# A nanobody against a transport-associated OB domain

The target is a transport-associated OB type 2 domain-containing protein from a Leucobacter species, possibly represented here by a single domain.

Target sequence: MATFAGDGNLFPVTHARPGSGGTVVATPIGNFESTMQVDSPSTVLVRPEDVQIVERHAGIESRVRSTFYYGATLEVELELGEVVVHATTAGTRAEQIAAGDLVGIRVAPDNVILLSGEGS

Starting nanobody: QVQLQESGGGLVQAGDSLRLSCAASGRTSSINKMGWFRQAPGKEREFVAASSLSPYYADSVKGRFTISRNNAKNTVYLQMNSLKPEDTAVYYCVAGVNFIVEGDVDEGFNVYWGQGTQVTVSS

Computed backbone of the complex, before any changes:
Amino acid sequence: MATFAGDGNLFPVTHARPGSGGTVVATPIGNFESTMQVDSPSTVLVRPEDVQIVERHAGIESRVRSTFYYGATLEVELELGEVVVHATTAGTRAEQIAAGDLVGIRVAPDNVILLSGEGS
Amino acid sequence: QVQLQESGGGLVQAGDSLRLSCAASGRTSSINKMGWFRQAPGKEREFVAASSLSPYYADSVKGRFTISRNNAKNTVYLQMNSLKPEDTAVYYCVAGVNFIVEGDVDEGFNVYWGQGTQVTVSS
């Protein structure tokens, strides 16, 4: 359901409600909390550098599909069902992240961008 | 909307085994993760086991508990062997889409909880 477009990962919002610190949204890959307050969010945008790769069970579970080492940065493709999520992390993590690994992903609420059908 | 029905709890002696079951019904097509939490009296609810891409367990139960899943029946099982008094708790089934189990529990949409089943292990 989600796709990578322009500078970020895009996930459709299936449900939304106000949360204690902003807005809670459901997407096909899981739930996110955003600090934004948006009435009718339609899409979540997460930049690759804002996708945190964490221990498998401390985030949304995913499998590393591939890695691309560029020295200062490592680009990682993560499978979540039929969805591929793109992450960019420090190149030094190339020693710890390999294709086939099971990892978790997290996105800090400040980095969960909500796009509205009214505004977009 | 998903409904979870737990069964299999009871009173047993230390060293005994129990098998818990949790059947999901309703709009289950998007559910890709099922698992178990437990809550002892006066304590916070804690993670026990989950079945998703592969099974995984809290350290306190690893080697003694086995989670398995029948996807055709939308049912998850928890085989609990070598039970100890500290395993005494209400066991809650959880099901949903990629919910997070370590740290703070995911409070978002599409995460469903059962009513719980009591397991009591006497010494």
């Amino acid at each position: 359901m989600a796709t990578f477009a322009g500078d970020g990962n895009l996930f459709p919002v299936t449900h939304a409600r106000p949360g204690s610190g902003g807005t809670v949204v459901a997407t096909p890959i899981g739930n996110f909390e955003s600090t934004m307050q948006v009435d009718s969010p339609s899409t979540v945008l997460v930049r690759p550098e804002d996708v945190q790769i964490v221990e498998r069970h401390a985030g949304i579970e995913s499998r590393v599909r591939s890695t691309f080492y560029y020295g200062a940065t490592l680009e990682v493709e993560l499978e979540l069902g039929e969805v591929v999520v793109h992450a960019t992390t420090a190149g030094t993590r190339a020693e710890q992240i390999a294709a086939g690994d099971l990892v978790g992903i997290r996105v800090a609420p400040d980095n969960v961008i909500l796009l509205s059908g009214e505004g977009s | 909307q998903v409904q979870l029905q737990e069964s299999g709890g009871g009173l047993v002696q230390a060293g005994d085994s129990l098998r818990l079951s949790c059947a999901a019904s309703g709009r289950t097509s998007s559910i890709n993760k099922m698992g178990w939490f437990r809550q002892a009296p006066g304590k916070e609810r804690e993670f026990v086991a989950a079945s998703s891409l592969s099974p995984y367990y809290a350290d306190s139960v690893k080697g003694r508990f086995t989670i398995s899943r029948n996807n055709a029946k939308n049912t998850v099982y928890l085989q609990m062997n070598s039970l100890k008094p500290e395993d005494t708790a209400v066991y809650y089934c959880v099901a949903g889409v990629n919910f997070i189990v370590e740290g703070d529990v995911d409070e978002g949409f599409n995460v469903y909880w059962g009513q719980g089943t009591q397991v009591t292990v006497s010494s």

Numbering runs sequentially along each chain, without an antibody scheme. The target's site includes a strand surface around H15–R17, V24–A26 and N31, a loop bearing I29, and a short helix, R56–A58, leading into the strand I60–R63, with L102 nearby.

All structures and binding effects here are computed rather than measured, and may be mistaken. Each step makes one substitution in the parent sequence, the best design up to that point.

## CDR3 and the strand surface

The first step is E107K, at a binder glutamate with no steady target contact. Its predicted effect on binding is favorable, and it enters the parent sequence. The lysine only grazes target R17, so direct contact explains little; the charge reversal may instead alter the loop's shape or electrostatics.

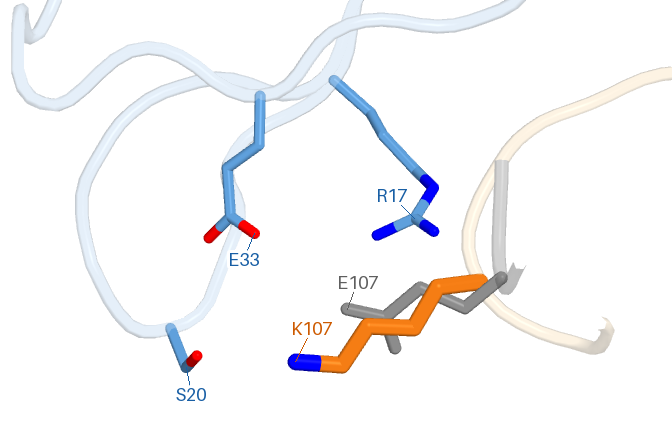
E107K near target R17, S20 and E33, with the old side chain gray, the new one orange and target residues blue. Only one of the repeated predictions is pictured each time, with dashes for its possible hydrogen bonds; the text goes by what most predictions agree on, which may be fewer bonds.

F109S replaces a binder ring that lies against target H15, A16, R17, V24, V25 and A26, while its backbone hydrogen-bonds to N31. Computationally, this variant binds far less well than the parent sequence. No reliable pose emerges, probably because a small polar side chain cannot cover the surface that phenylalanine buries.

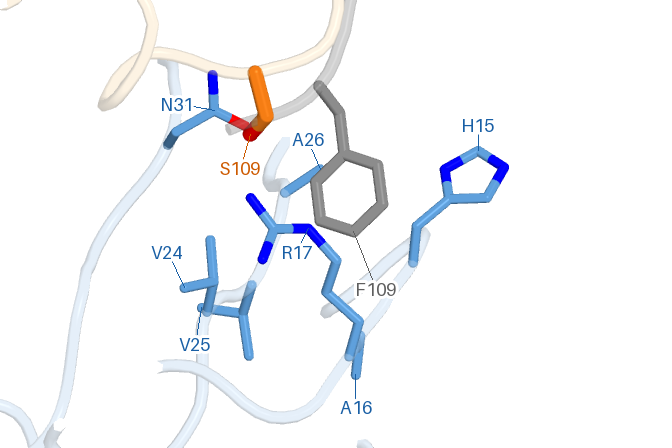
F109S laid onto the earlier pose, with target H15–R17, V24–A26 and N31.

N110G removes the neighboring binder side chain, which makes no lasting contact with the target. The predicted affinity trails that of the parent sequence. Glycine makes no contact either, but binder N98 loses its packing and hydrogen bond at target I29 and bonds to the backbone of E61, while binder V97 moves against I29. The added flexibility may let CDR3 rearrange.

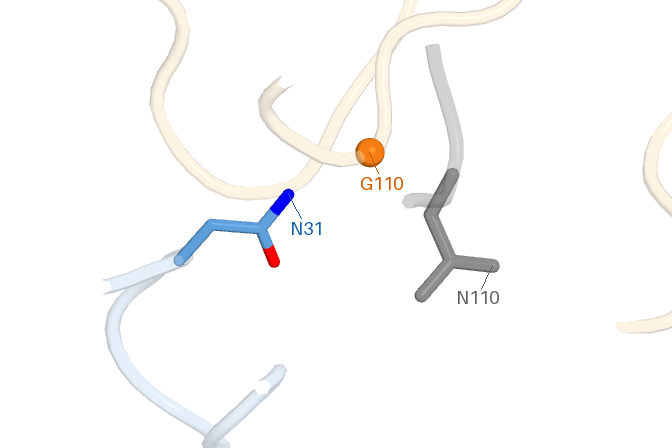
N110G with target N31.

## CDR2 beside the helix

L53N changes a binder leucine that rests on target E61, S62 and L102. With it in place, the binder is predicted to underperform the parent sequence. Asparagine keeps E61 and L102 but loses S62, and a hydrogen bond gained between binder E102 and target H57 does not compensate. A polar amide is probably a poorer partner for the target's leucine.

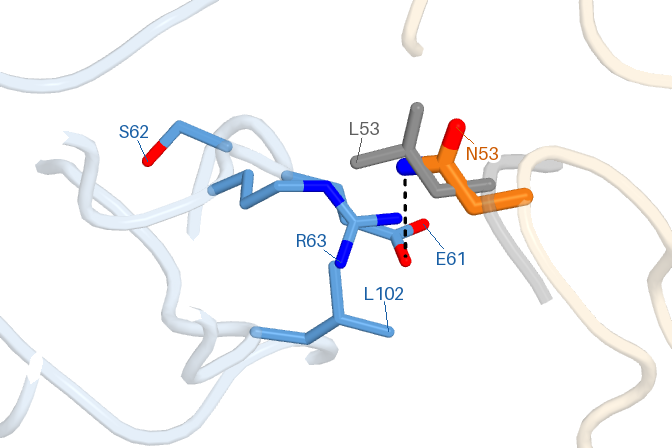
L53N with target E61, S62, R63 and L102.

Binder S54 hydrogen-bonds to target R56 through both backbone and side chain. For S54M, the modelled effect on binding is unfavorable. Methionine reaches target L102, but both bonds to R56 disappear, suggesting that its bulk pushes the backbone out of position.

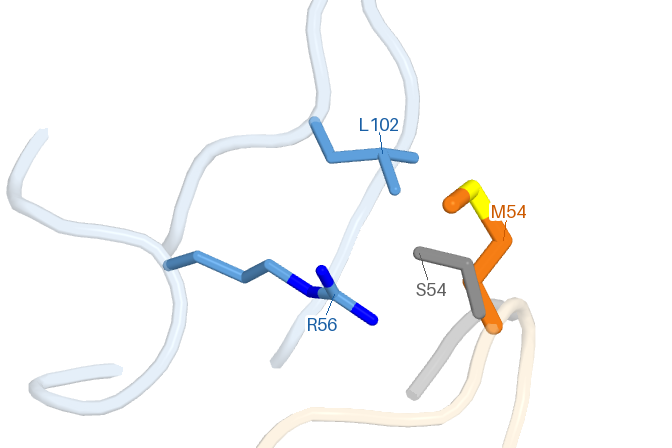
S54M with target R56 and L102.

Y56L exchanges a binder ring that packs against target R56 and H57. In the calculation, this variant binds better and becomes the parent sequence. Leucine keeps both contacts, while target H57 gains packing from binder framework residue F47 and a hydrogen bond from the backbone of binder Y57. The smaller side chain may let the helix settle closer, outweighing the lost contact of binder E102 with target A58 and that glutamate's new proximity to the like-charged target E55.

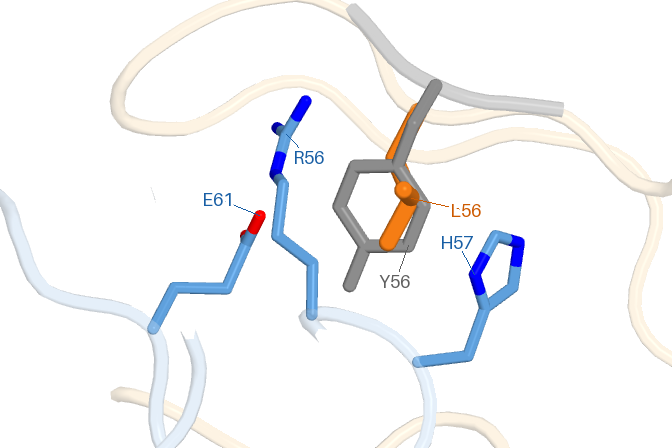
Y56L with target R56, H57 and E61.

## Along CDR3

N98R alters a binder asparagine that hydrogen-bonds to the backbone of target I29 and lies against I29 and I60. The expected affinity falls far below that of the parent sequence. The complex has no dependable pose; a long, charged side chain plausibly cannot fit where the short amide meets the backbone.

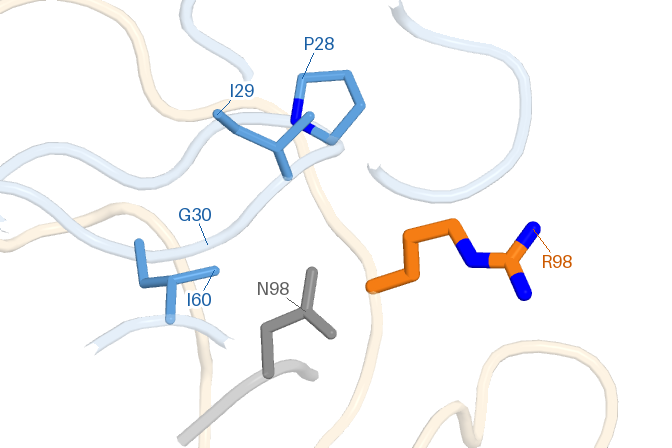
N98R laid onto the earlier pose, with target P28, I29, G30 and I60.

N110Q lengthens a binder residue that now just brushes target H15. This design is predicted to perform far worse than the parent sequence. No trustworthy pose is found, which so slight a contact does not explain. Together with the glycine result, this suggests that asparagine helps shape CDR3.

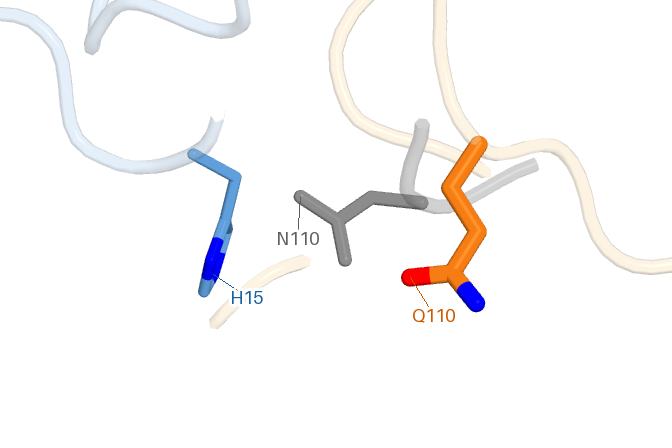
N110Q laid onto the earlier pose, with target H15.

I100V trims one carbon from a binder side chain lying over target A58, G59 and I60. The computed effect favors binding, and valine is carried forward. It touches the same residues, so the contacts leave the gain unexplained, although a compact side chain may sit more easily here.

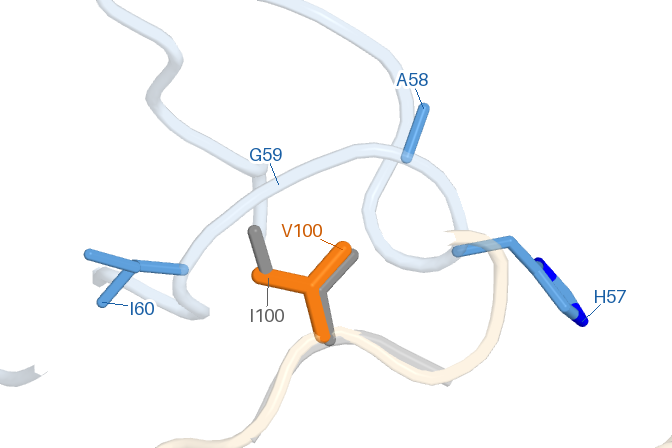
I100V with target H57, A58, G59 and I60.

## The CDR2 backbone

S54A removes the binder hydroxyl that supplies one of this residue's bonds to target R56. Computationally, the variant outbinds the parent sequence and replaces it. The backbone bond survives, and the backbone of binder P55 adds another to R56. Set beside methionine, alanine suggests that small size matters more here than a hydroxyl.

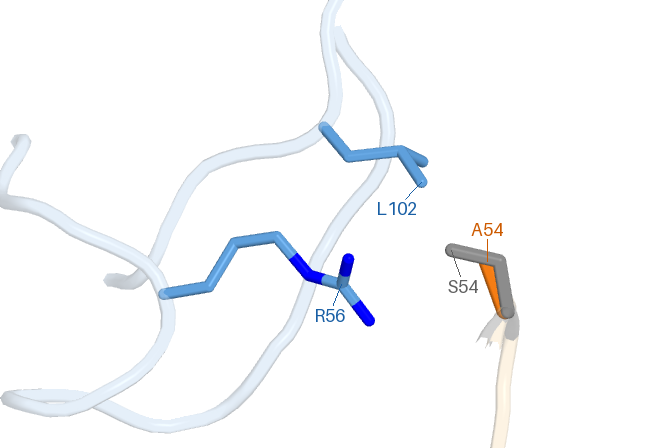
S54A with target R56 and L102.

## CDR3 near target R17 and N31

G108D adds a side chain at a binder glycine that only skims target R17 and N31. The predicted affinity about equals that of the parent sequence, which keeps its glycine. Aspartate rests against N31, apparently with no net benefit.

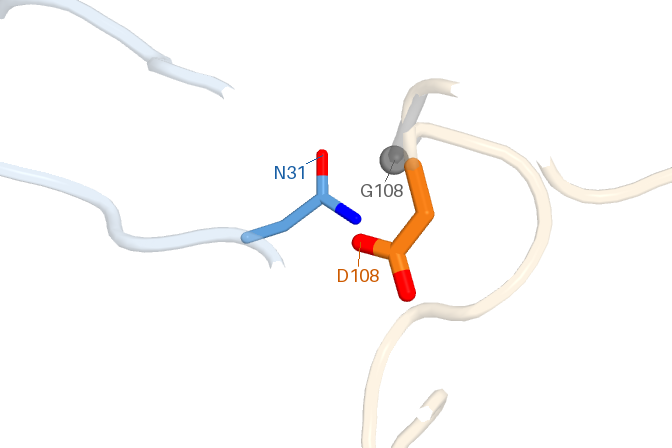
G108D with target N31.

K107Y replaces the binder lysine, whose backbone now hydrogen-bonds to target R17. With tyrosine in place, the binder is expected to fall short of the parent sequence. The bond persists and the ring adds packing on target V24 and N31, so lost contacts are not the explanation. As with glutamate, the missing positive charge may matter.

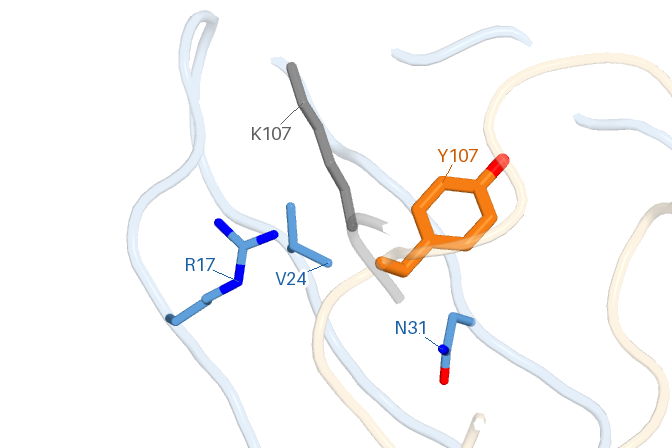
K107Y with target R17, V24 and N31.

## Around the helix

V100Y puts a ring where the binder's valine covers target A58, G59 and I60. The predicted effect on binding is strongly unfavorable. Tyrosine loses A58, and a salt bridge present in the parent sequence, between binder K33 and target E61, breaks. The ring probably holds the surfaces apart, consistent with valine's advantage over isoleucine.

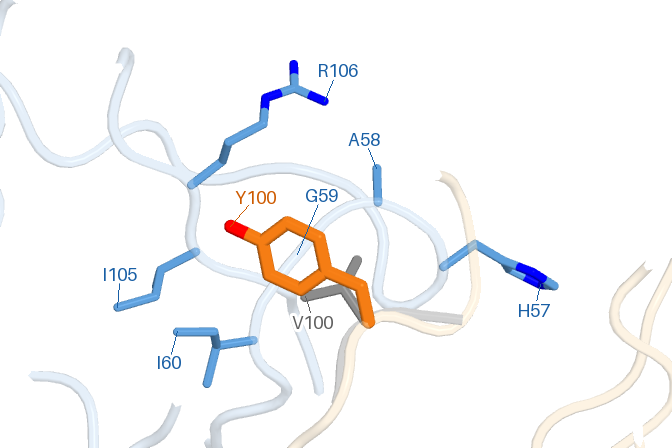
V100Y with target H57–I60, I105 and R106.

L56A shortens the binder leucine lying against target R56 and H57. In the model, the variant binds less well than the parent sequence. Alanine reaches only H57, which loses its contacts with binder F47 and Y57, and the K33 salt bridge to target E61 also goes. Leucine seems to be the fitting size between tyrosine and alanine.

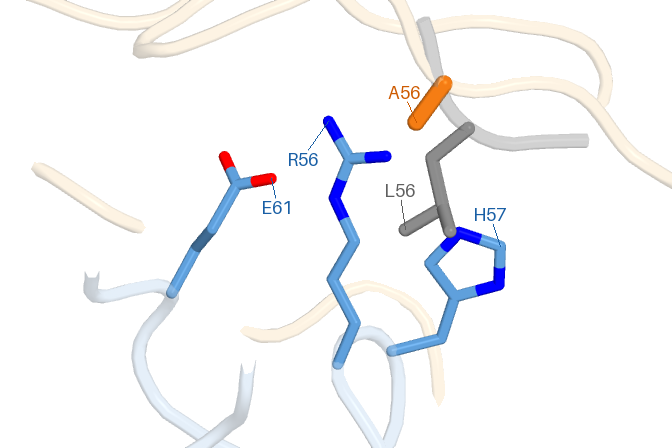
L56A with target R56, H57 and E61.

## CDR3 at the strands and the I29 loop

F109W enlarges the binder ring that spans target H15–R17 and V24–A26. The computed affinity lies far below that of the parent sequence. No convincing pose remains. Since serine fares similarly, the site appears to select for phenylalanine's size and shape, beyond aromatic character alone.

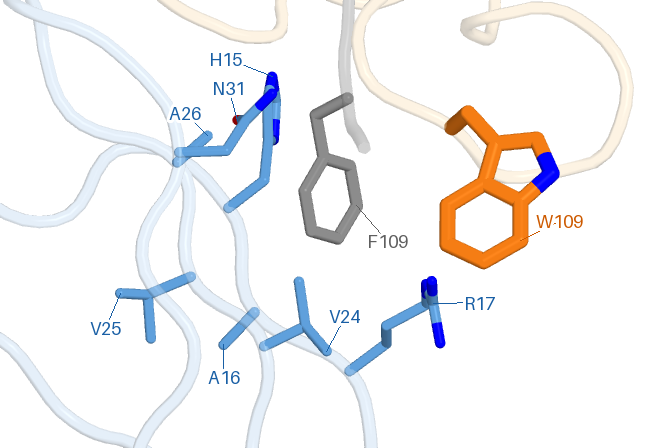
F109W laid onto the earlier pose, with target H15–R17, V24–A26 and N31.

N98H substitutes a ring for the binder amide that touches target I60 and bonds to the backbone of I29. The binder is predicted to underperform the parent sequence by a wide margin. As with arginine, the pose is unresolved. Histidine can donate a hydrogen bond, but perhaps not with asparagine's geometry in this space.

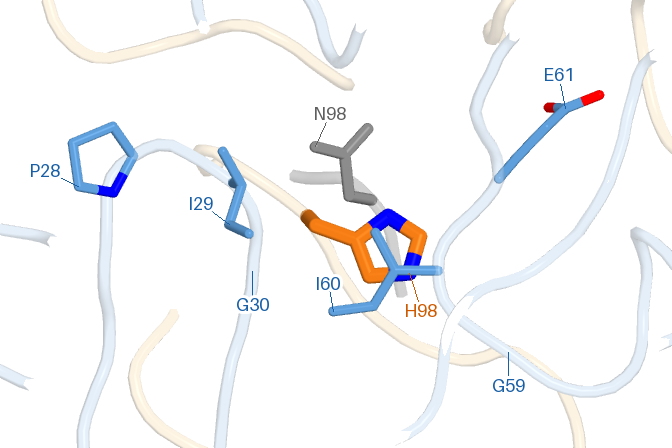
N98H with target P28–G30 and G59–E61.

## The assembled interface

The best design carries S54A/Y56L/I100V/E107K. It is predicted to bind far better than the starting nanobody, with a confidently modelled interface.

Final sequence: QVQLQESGGGLVQAGDSLRLSCAASGRTSSINKMGWFRQAPGKEREFVAASSLAPLYADSVKGRFTISRNNAKNTVYLQMNSLKPEDTAVYYCVAGVNFVVEGDVDKGFNVYWGQGTQVTVSS

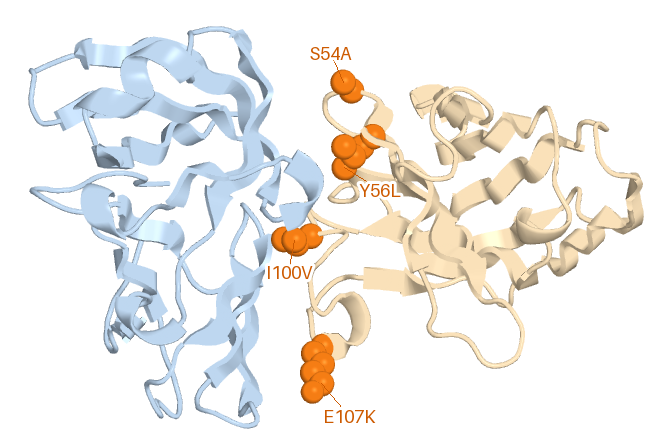
The final complex, with the target pale blue, the binder pale orange and the side chains changed from the start as orange spheres.

## What the target wants

The predictions favor keeping two CDR3 anchors: F109 on the target's strand surface and N98 at the backbone of target I29. Binder N110 is also worth preserving despite its scant contact, and lysine is the preferred residue tested at binder position 107.

Around the target's helix, they favor modest nonpolar side chains on the binder: alanine at 54, leucine at 56 and valine at 100, with L53 against target L102. These accompany backbone hydrogen bonds from binder A54 and P55 to target R56, and from binder Y57 and E102 to target H57, as well as the salt bridge from binder K33 to target E61.

The models argue against bulk at binder positions 54, 98 and 100, a polar amide at 53, trimming 56 to alanine, and either shrinking or enlarging F109. Close fit appears to count for more on this surface than added contact.